# Reshaping a minibinder for Ferritin A

The target was Ferritin A from Bacteroidales: MDKRIENAMNELINTEIWSTGLYLSLQVYFEDERLPILSSWLNSQAQDNMNKVYQMMNRICHDGGCVVINEMKRDTHEWTTPLNALNELLEHEQYISRQVNTFLILCWNVSMSFHSFISGLYADRIYVSTAFMELLRILAKENERKLPYF

The starting minibinder was: MAKKIKKNDDGDFTMEDYAEVLREAKKNPGKLSPQAVAVLALMAAQGMTEEEIEKEYEKRKKR

Predicted starting complex, target first:
Amino acid sequence: MDKRIENAMNELINTEIWSTGLYLSLQVYFEDERLPILSSWLNSQAQDNMNKVYQMMNRICHDGGCVVINEMKRDTHEWTTPLNALNELLEHEQYISRQVNTFLILCWNVSMSFHSFISGLYADRIYVSTAFMELLRILAKENERKLPYF
Amino acid sequence: MAKKIKKNDDGDFTMEDYAEVLREAKKNPGKLSPQAVAVLALMAAQGMTEEEIEKEYEKRKKR
Repeated sequence: MDKRIENAMNELINTEIWSTGLYLSLQVYFEDERLPILSSWLNSQAQDNMNKVYQMMNRICHDGGCVVINEMKRDTHEWTTPLNALNELLEHEQYISRQVNTFLILCWNVSMSFHSFISGLYADRIYVSTAFMELLRILAKENERKLPYF
Repeated sequence: MAKKIKKNDDGDFTMEDYAEVLREAKKNPGKLSPQAVAVLALMAAQGMTEEEIEKEYEKRKKR
């Protein structure tokens, strides 16, 4: 297995494990804020994040690589407002989008087999990216109303 | 979603839009459309609860 792909896939595995923890924490927060439908959606996304982890781990093992799971300090965030919680979610989604895109470029240049694997695994990202883009547009409009801007 | 969400003249979502998204989302909460997720997140960002939206929709339906 190419070492560059192995390293980048292990980074993505660890990002997705952290993502799962974030989504589970957010689901608890939104349940407490009496938003059970949003809470249920976040639980479903956490499960999808772990399914990606299992598929990437299986692919590394099948291709003779080594899976590396990093130690993580769990930090309990106390979100004071739903907007504060949503901002953290949006920042995370921007980060993982850039990580996946960078990895797809690496795969395109090194191995079309891994490019196809990652493209298929993250095909559902259009749902999250579209929701994220709508949310970012709304938040930017709120800030524009408060500042002189053109 | 069976219906496309429509903006009012100012480009903002109406209370009826929020209530419709909420009712559709209750049918399958694990598989929301991207637009439904964005509308629910906007609702949360504005400090509204699902109960408040349902009450306001029922109130308007009786007028």

Every structure and effect on binding described here came from computation, not from an experiment.

## The binder's second helix

The first trial, M to Y at position 43, left predicted affinity about the same. The methionine had only grazed target L35, and the tyrosine found no lasting partner, although binder L40 and E50 picked up contacts nearby. The starting sequence remained the working design.

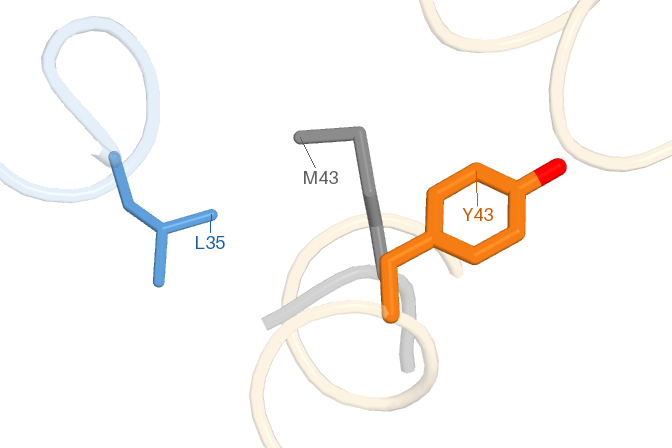
M to Y at position 43 beside target L35, with the old side chain in gray, the new one in orange and the target in blue. Throughout, dashed lines are the polar contacts of just the one model drawn; the text goes by what most predictions agree on, which may be fewer bonds.

A to L at position 45 was predicted to boost binding. Alanine had rested against target L83 alone, whereas leucine also reached P82, L86, L135 and L139. The longer side chain probably helped by shielding more of this hydrophobic patch from water. L45 joined the working design.

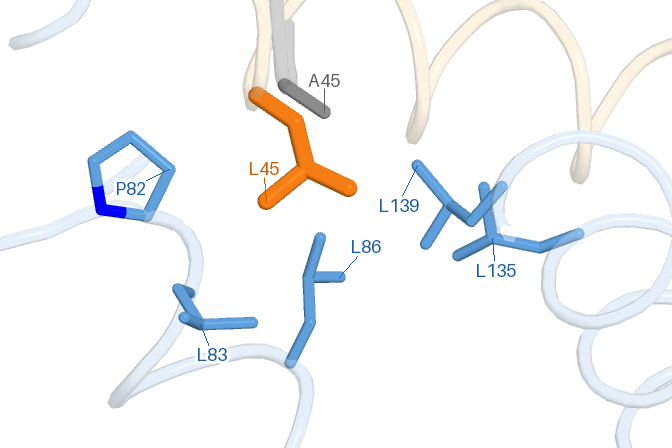
A to L at position 45, with target P82, L83, L86, L135 and L139.

With A to F at position 41, predicted affinity was higher. The alanine had touched target L86 and L135; the phenylalanine kept both and added F30, L38, W41, L89 and F132. These aromatic and aliphatic residues apparently lined a pocket that a methyl group had left largely empty. F41 was carried forward alongside L45.

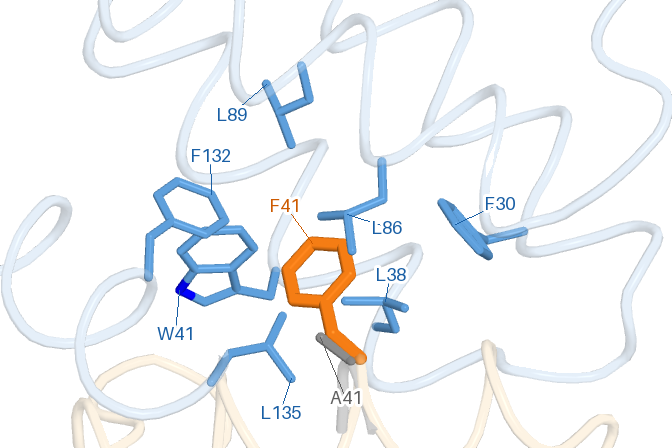
A to F at position 41, with target F30, L38, W41, L86, L89, F132 and L135.

Pairing L to V at position 32 with A to I at position 44 was predicted to destabilize the complex severely. Binder L32, in the loop before the helix, had leaned on target W41 and made a backbone hydrogen bond to Y127, while binder A44 had sat against target F30. The variant could not be placed reliably, so its contacts were unknown. Lost reach at 32 or crowding at 44 could have been responsible, and neither mutation was kept.

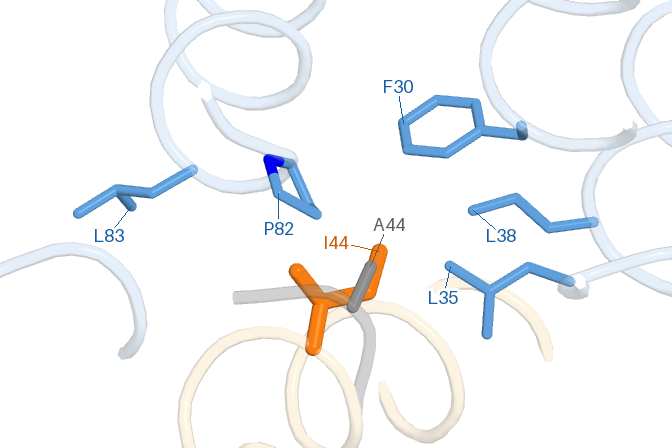
A to I at position 44, with target F30, L35, L38, P82 and L83.

The next trial combined I to T at position 5 with F to L at position 41, and predicted affinity was lower. Position 5, in a loop, had no consistent contact in either form. Leucine at 41 still met target L38, L86, F132 and L135 but lost F30, W41 and L89. A less completely filled pocket seemed the likelier cause, though the mutations were not tested separately. Both were dropped.

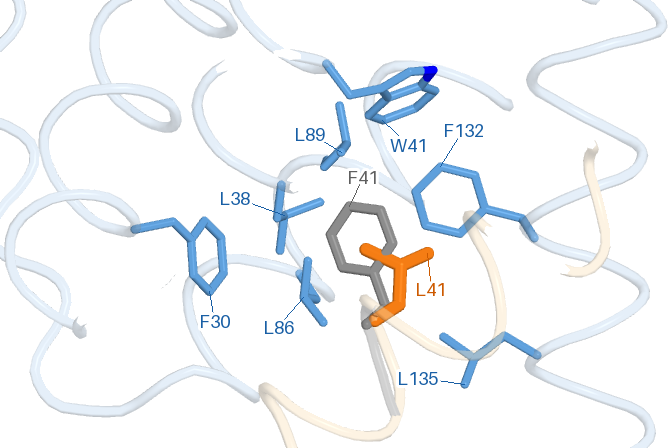
F to L at position 41, with target F30, L38, W41, L86, L89, F132 and L135.

## Target I37 and the neighbouring hydrophobic surface

Together, A to G at position 25 and E to I at position 50 made predicted affinity far lower. A25, in the binder's first helix, had rested on target I37. E50, at the start of its third helix, had lain against target L35, P36 and I37, with hydrogen bonds to the backbones of R34 and I37. No trustworthy arrangement emerged for the variant. Glycine can loosen a helix and an isoleucine side chain cannot form hydrogen bonds, so either might have contributed. The pair was discarded.

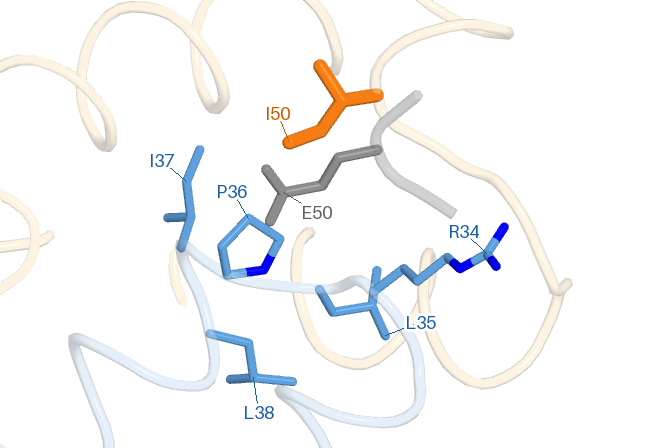
E to I at position 50, with target R34, L35, P36, I37 and L38.

L to D at position 45 was predicted to diminish binding sharply. In the working design, leucine covered target P82, L83, L86 and L139. Aspartate held on to L83 only, and binder F41 lost touch with target W41. A carboxylate is costly to pull out of water, and this nonpolar patch probably offered little in return. L45 stayed.

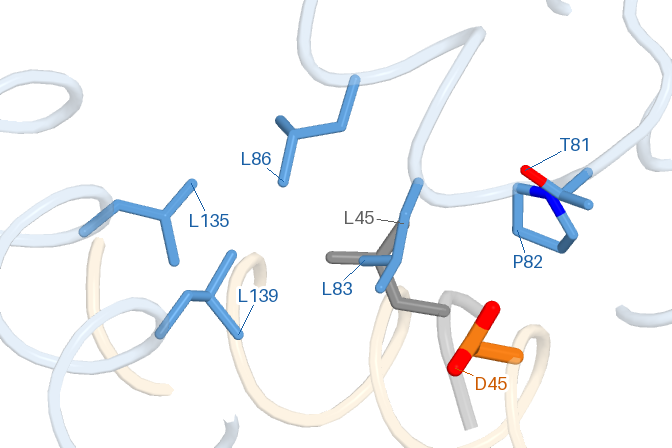
L to D at position 45, with target T81, P82, L83, L86, L135 and L139.

Two mutations in the second helix, V to F at position 37 and L to T at position 40, were jointly predicted to destabilize the complex. Phenylalanine kept the valine's contacts with target W41 and A131 and added L38 and F132, while threonine retained target L38 but gave up I37. Meanwhile, binder F41 lost target W41 and F132. The new ring may have competed with F41 for space, or the polar threonine may have covered the surface less well than leucine. Neither was retained.

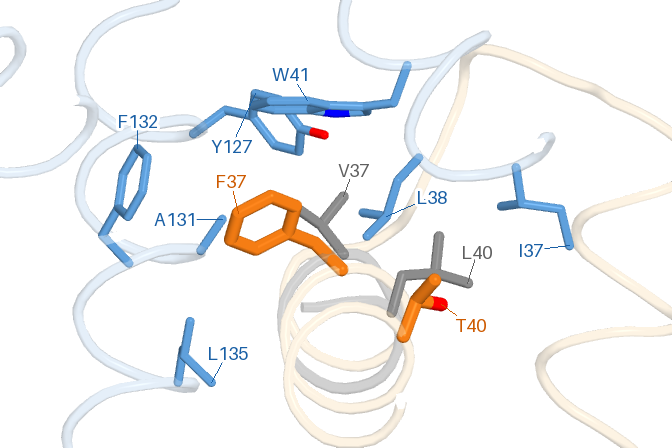
V to F at position 37 and L to T at position 40, with target I37, L38, W41, Y127, A131, F132 and L135.

With L to A at position 45, predicted affinity was lower. The restored alanine merely brushed target L83 and L86 and fell short of P82 and L139, and binder L40 lost its contact with target L38. This suggested that the leucine still mattered with F41 filling the pocket next door, and it remained in the working design.

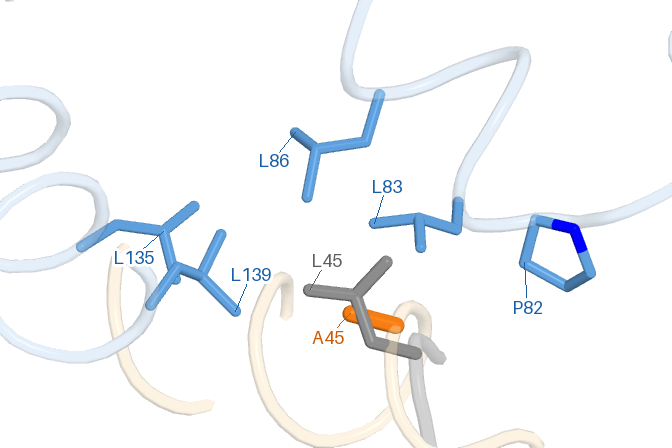
L to A at position 45, with target P82, L83, L86, L135 and L139.

## Target R34 to L38 and the central pocket

Combining L to K at position 42 with E to D at position 50 was predicted to boost binding. Lysine, in the second helix, lay against target I138 as leucine had. Aspartate preserved the hydrogen bonds to the backbones of target R34 and I37 and the packing against L35 and P36, though neither it nor binder A25 now packed closely with I37. These contacts did not explain the gain, and neither mutation could be credited alone. K42 and D50 both entered the working design.

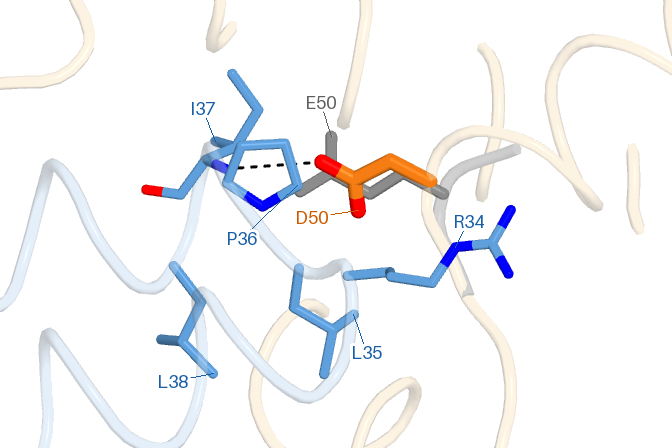
E to D at position 50, with target R34, L35, P36, I37 and L38.

When K to H at position 7 accompanied D to Y at position 50, predicted affinity was much lower. In the loop, K7 had lacked a regular partner, and histidine only skimmed target R137. Tyrosine covered target L35, P36 and I37 and formed a hydrogen bond to the backbone of L38, but the aspartate's bonds to R34 and I37 disappeared. The new contacts may have been a poor exchange for the old ones. Both mutations were set aside.

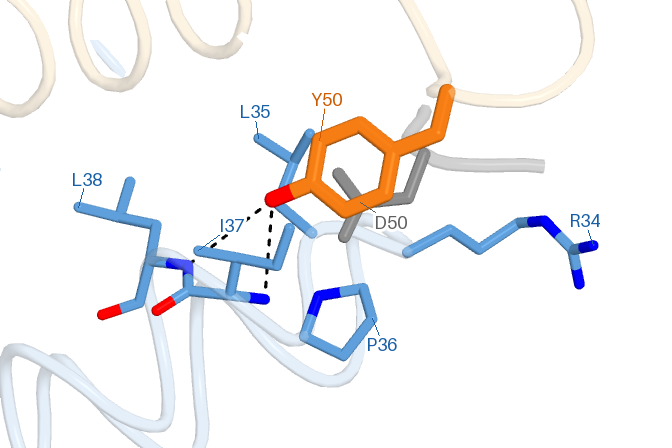
D to Y at position 50, with target R34, L35, P36, I37 and L38.

F to M at position 41 left predicted affinity essentially unchanged. Methionine kept target W41, L86, F132 and L135 while losing F30, L38 and L89, so an aromatic ring was apparently not essential. Methionine and phenylalanine both reached target W41, which alanine and leucine had not, hinting that reach mattered more than the number of neighbours. The working design kept F41.

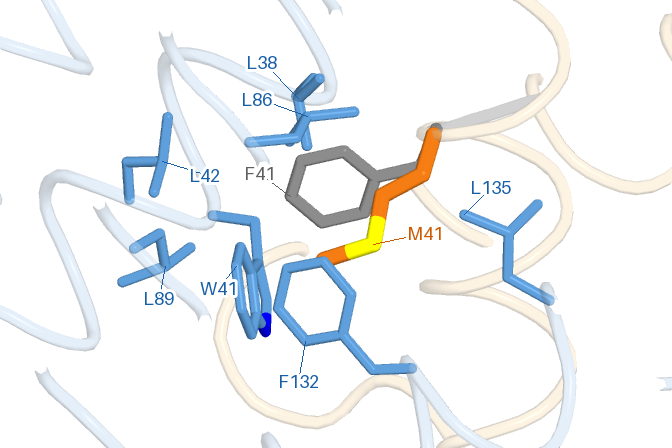
F to M at position 41, with target L38, W41, L42, L86, L89, F132 and L135.

V to Y at position 37 plus A to Y at position 38 was predicted to destabilize the complex greatly. On the second helix, the valine had fitted against target W41 and A131, and the alanine against E134 and L135. The variant's placement was too uncertain to read contacts from. Two bulky rings may simply have lacked room where small side chains had let the helix approach the target. Neither was carried forward.

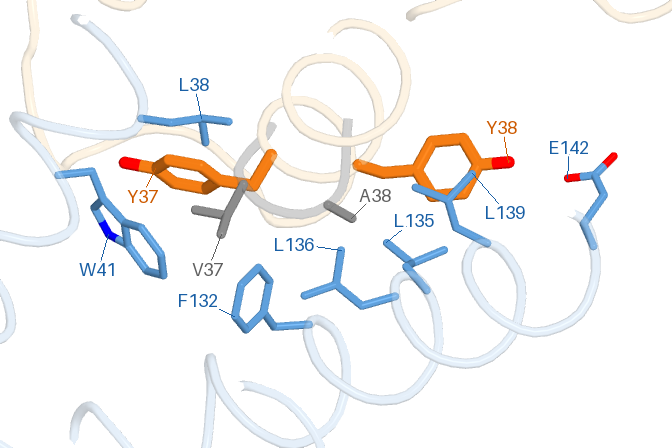
V to Y at position 37 and A to Y at position 38, with target L38, W41, F132, L135, L136, L139 and E142.

On its own, D to Y at position 50 was predicted to diminish binding steeply. The ring again lay across target L35, P36 and I37 without the hydrogen bonds to R34 and I37, and binder L22 lost its contact with I37. Tyrosine was thus enough to cause a large drop without the mutation at position 7. This site probably preferred a compact polar group able to pair with the target backbone, and D50 stayed.

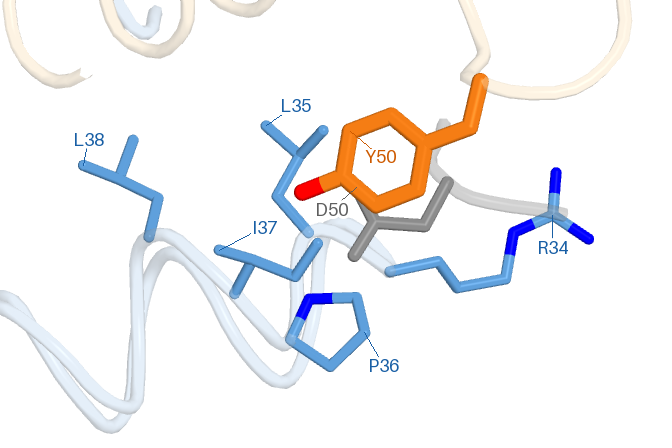
D to Y at position 50, shown beside target R34, L35, P36, I37 and L38.

## The binder's first helix

After A to I at position 25, predicted affinity was far lower. Alanine had only glancing contact with target I37 in the working design, and isoleucine packed against it more fully, so the contacts alone did not account for the loss. A bulky, branched side chain might have strained the binder's own helix packing. Alanine was retained.

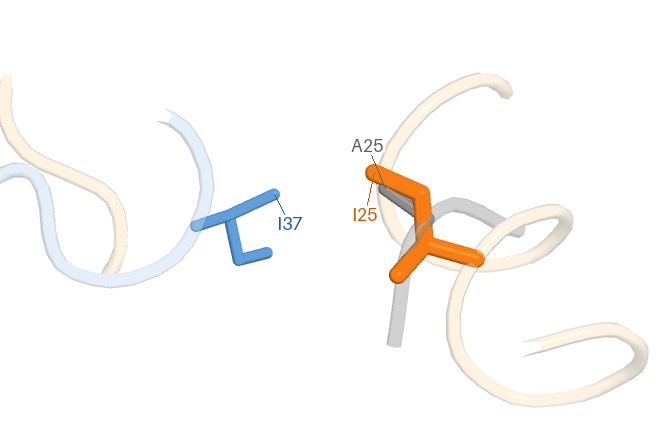
A to I at position 25, with target I37.

K to S at position 26 had little effect on predicted binding. Both residues made only marginal contact with target I37, and an unfavourable approach between binder D12 and target E142, both negatively charged, went away without evident benefit. The lysine's length and charge seemed to matter little here, and the mutation was not adopted.

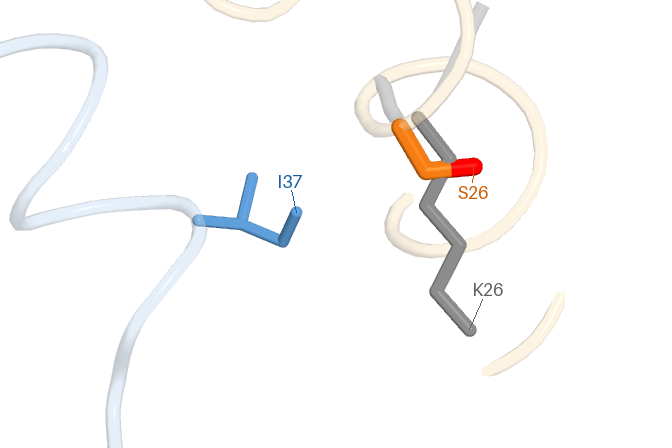
K to S at position 26, with target I37.

## The N-terminal loop and the edges of the interface

F to W at position 13 was predicted to diminish binding. From the binder's N-terminal loop, phenylalanine had rested on target I138, whereas tryptophan made no persistent contact. The larger ring system probably could not settle into the same spot, leaving some hydrophobic surface uncovered. F13 remained.

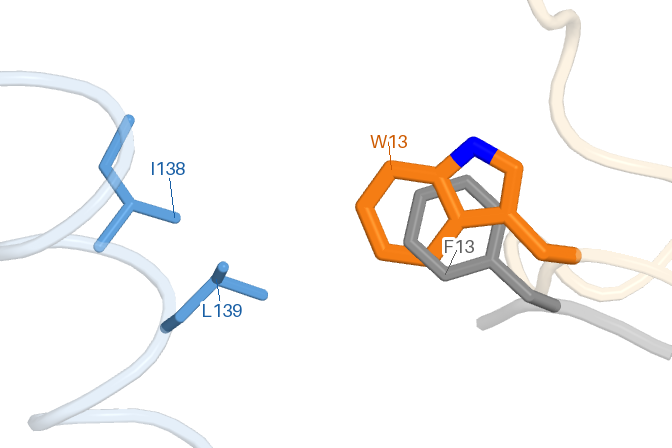
F to W at position 13, with target I138 and L139.

With E to Q at position 51, in the third helix, predicted affinity held roughly level. Glutamate had formed a salt bridge with target R34, and the neutral glutamine had no stable partner. Elsewhere, binder Q35 gained a contact with target E134. Either this compensated or the salt bridge was worth little, as is common for charge pairs exposed to water. The working design kept E51.

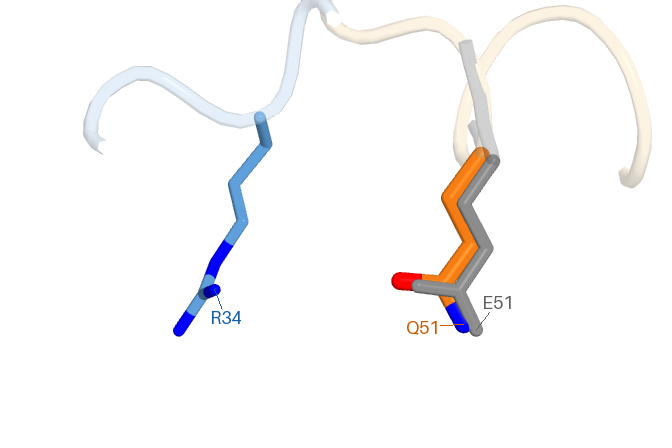
E to Q at position 51, with target R34.

D to Y at position 9 made no appreciable difference to predicted affinity. The loop aspartate had just grazed target K141, and tyrosine touched I138 equally lightly. Binder P29 gained a contact with target S40, and binder D12 no longer sat close to target E142. The ring probably buried too little surface to matter, and it was not kept.

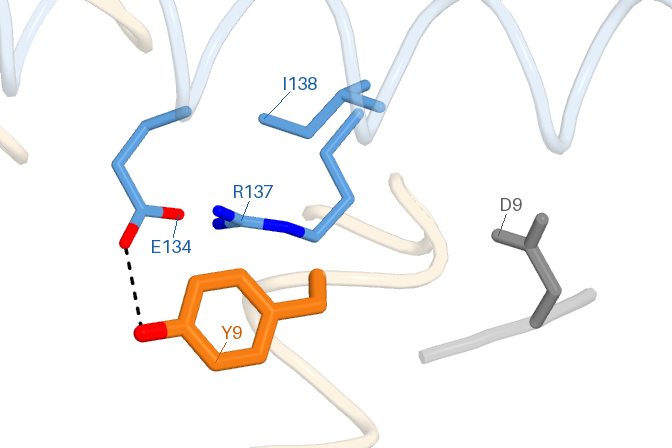
D to Y at position 9, with the old binder laid onto the new pose and target E134, R137 and I138 drawn.

## The interface as a whole

The best design overall was: MAKKIKKNDDGDFTMEDYAEVLREAKKNPGKLSPQAVAVLFKMALQGMTDEEIEKEYEKRKKR

It carried four mutations: A to F at position 41, L to K at position 42, A to L at position 45 and E to D at position 50. Its predicted affinity was far higher than that of the starting minibinder, although confidence in the modelled interface was only moderate.

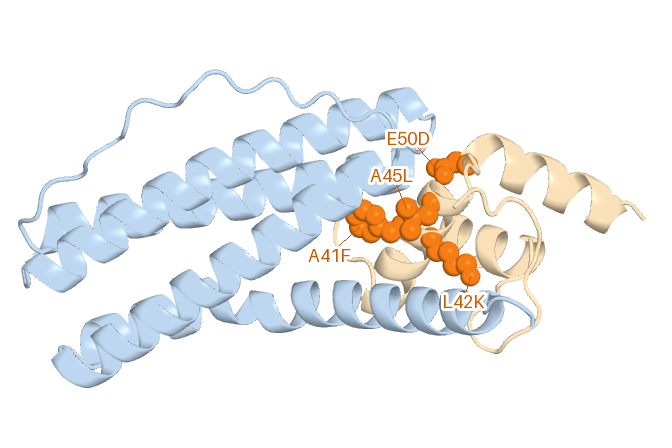
The whole final complex, with the target in pale blue, the binder in pale orange and the side chains that differ from the start as orange spheres.

The predictions favored a binder whose second helix laid two sizeable hydrophobic side chains against the target. Position 41 did best with phenylalanine or methionine, reaching target W41 as well as L86, F132 and L135. Position 45 did best with leucine over target P82, L83, L86 and L139; alanine was weaker in the predictions and aspartate much weaker. At position 50 they favored an acidic residue that kept hydrogen bonds to the backbones of target R34 and I37, with aspartate doing best in the company of K42.

Around these anchors, the predictions favored keeping binder A25 small and F13 against target I138. They also supported leaving binder L32, V37, A38, L40 and A44 as they were, though these were only changed in pairs. Binder positions 9, 26, 43 and 51 tolerated the mutations tried without gaining from them. The changes to avoid, by these predictions, were a negative charge on the hydrophobic patch, an aromatic ring in place of the backbone hydrogen bonds, and extra bulk where the target offered no apparent pocket to receive it.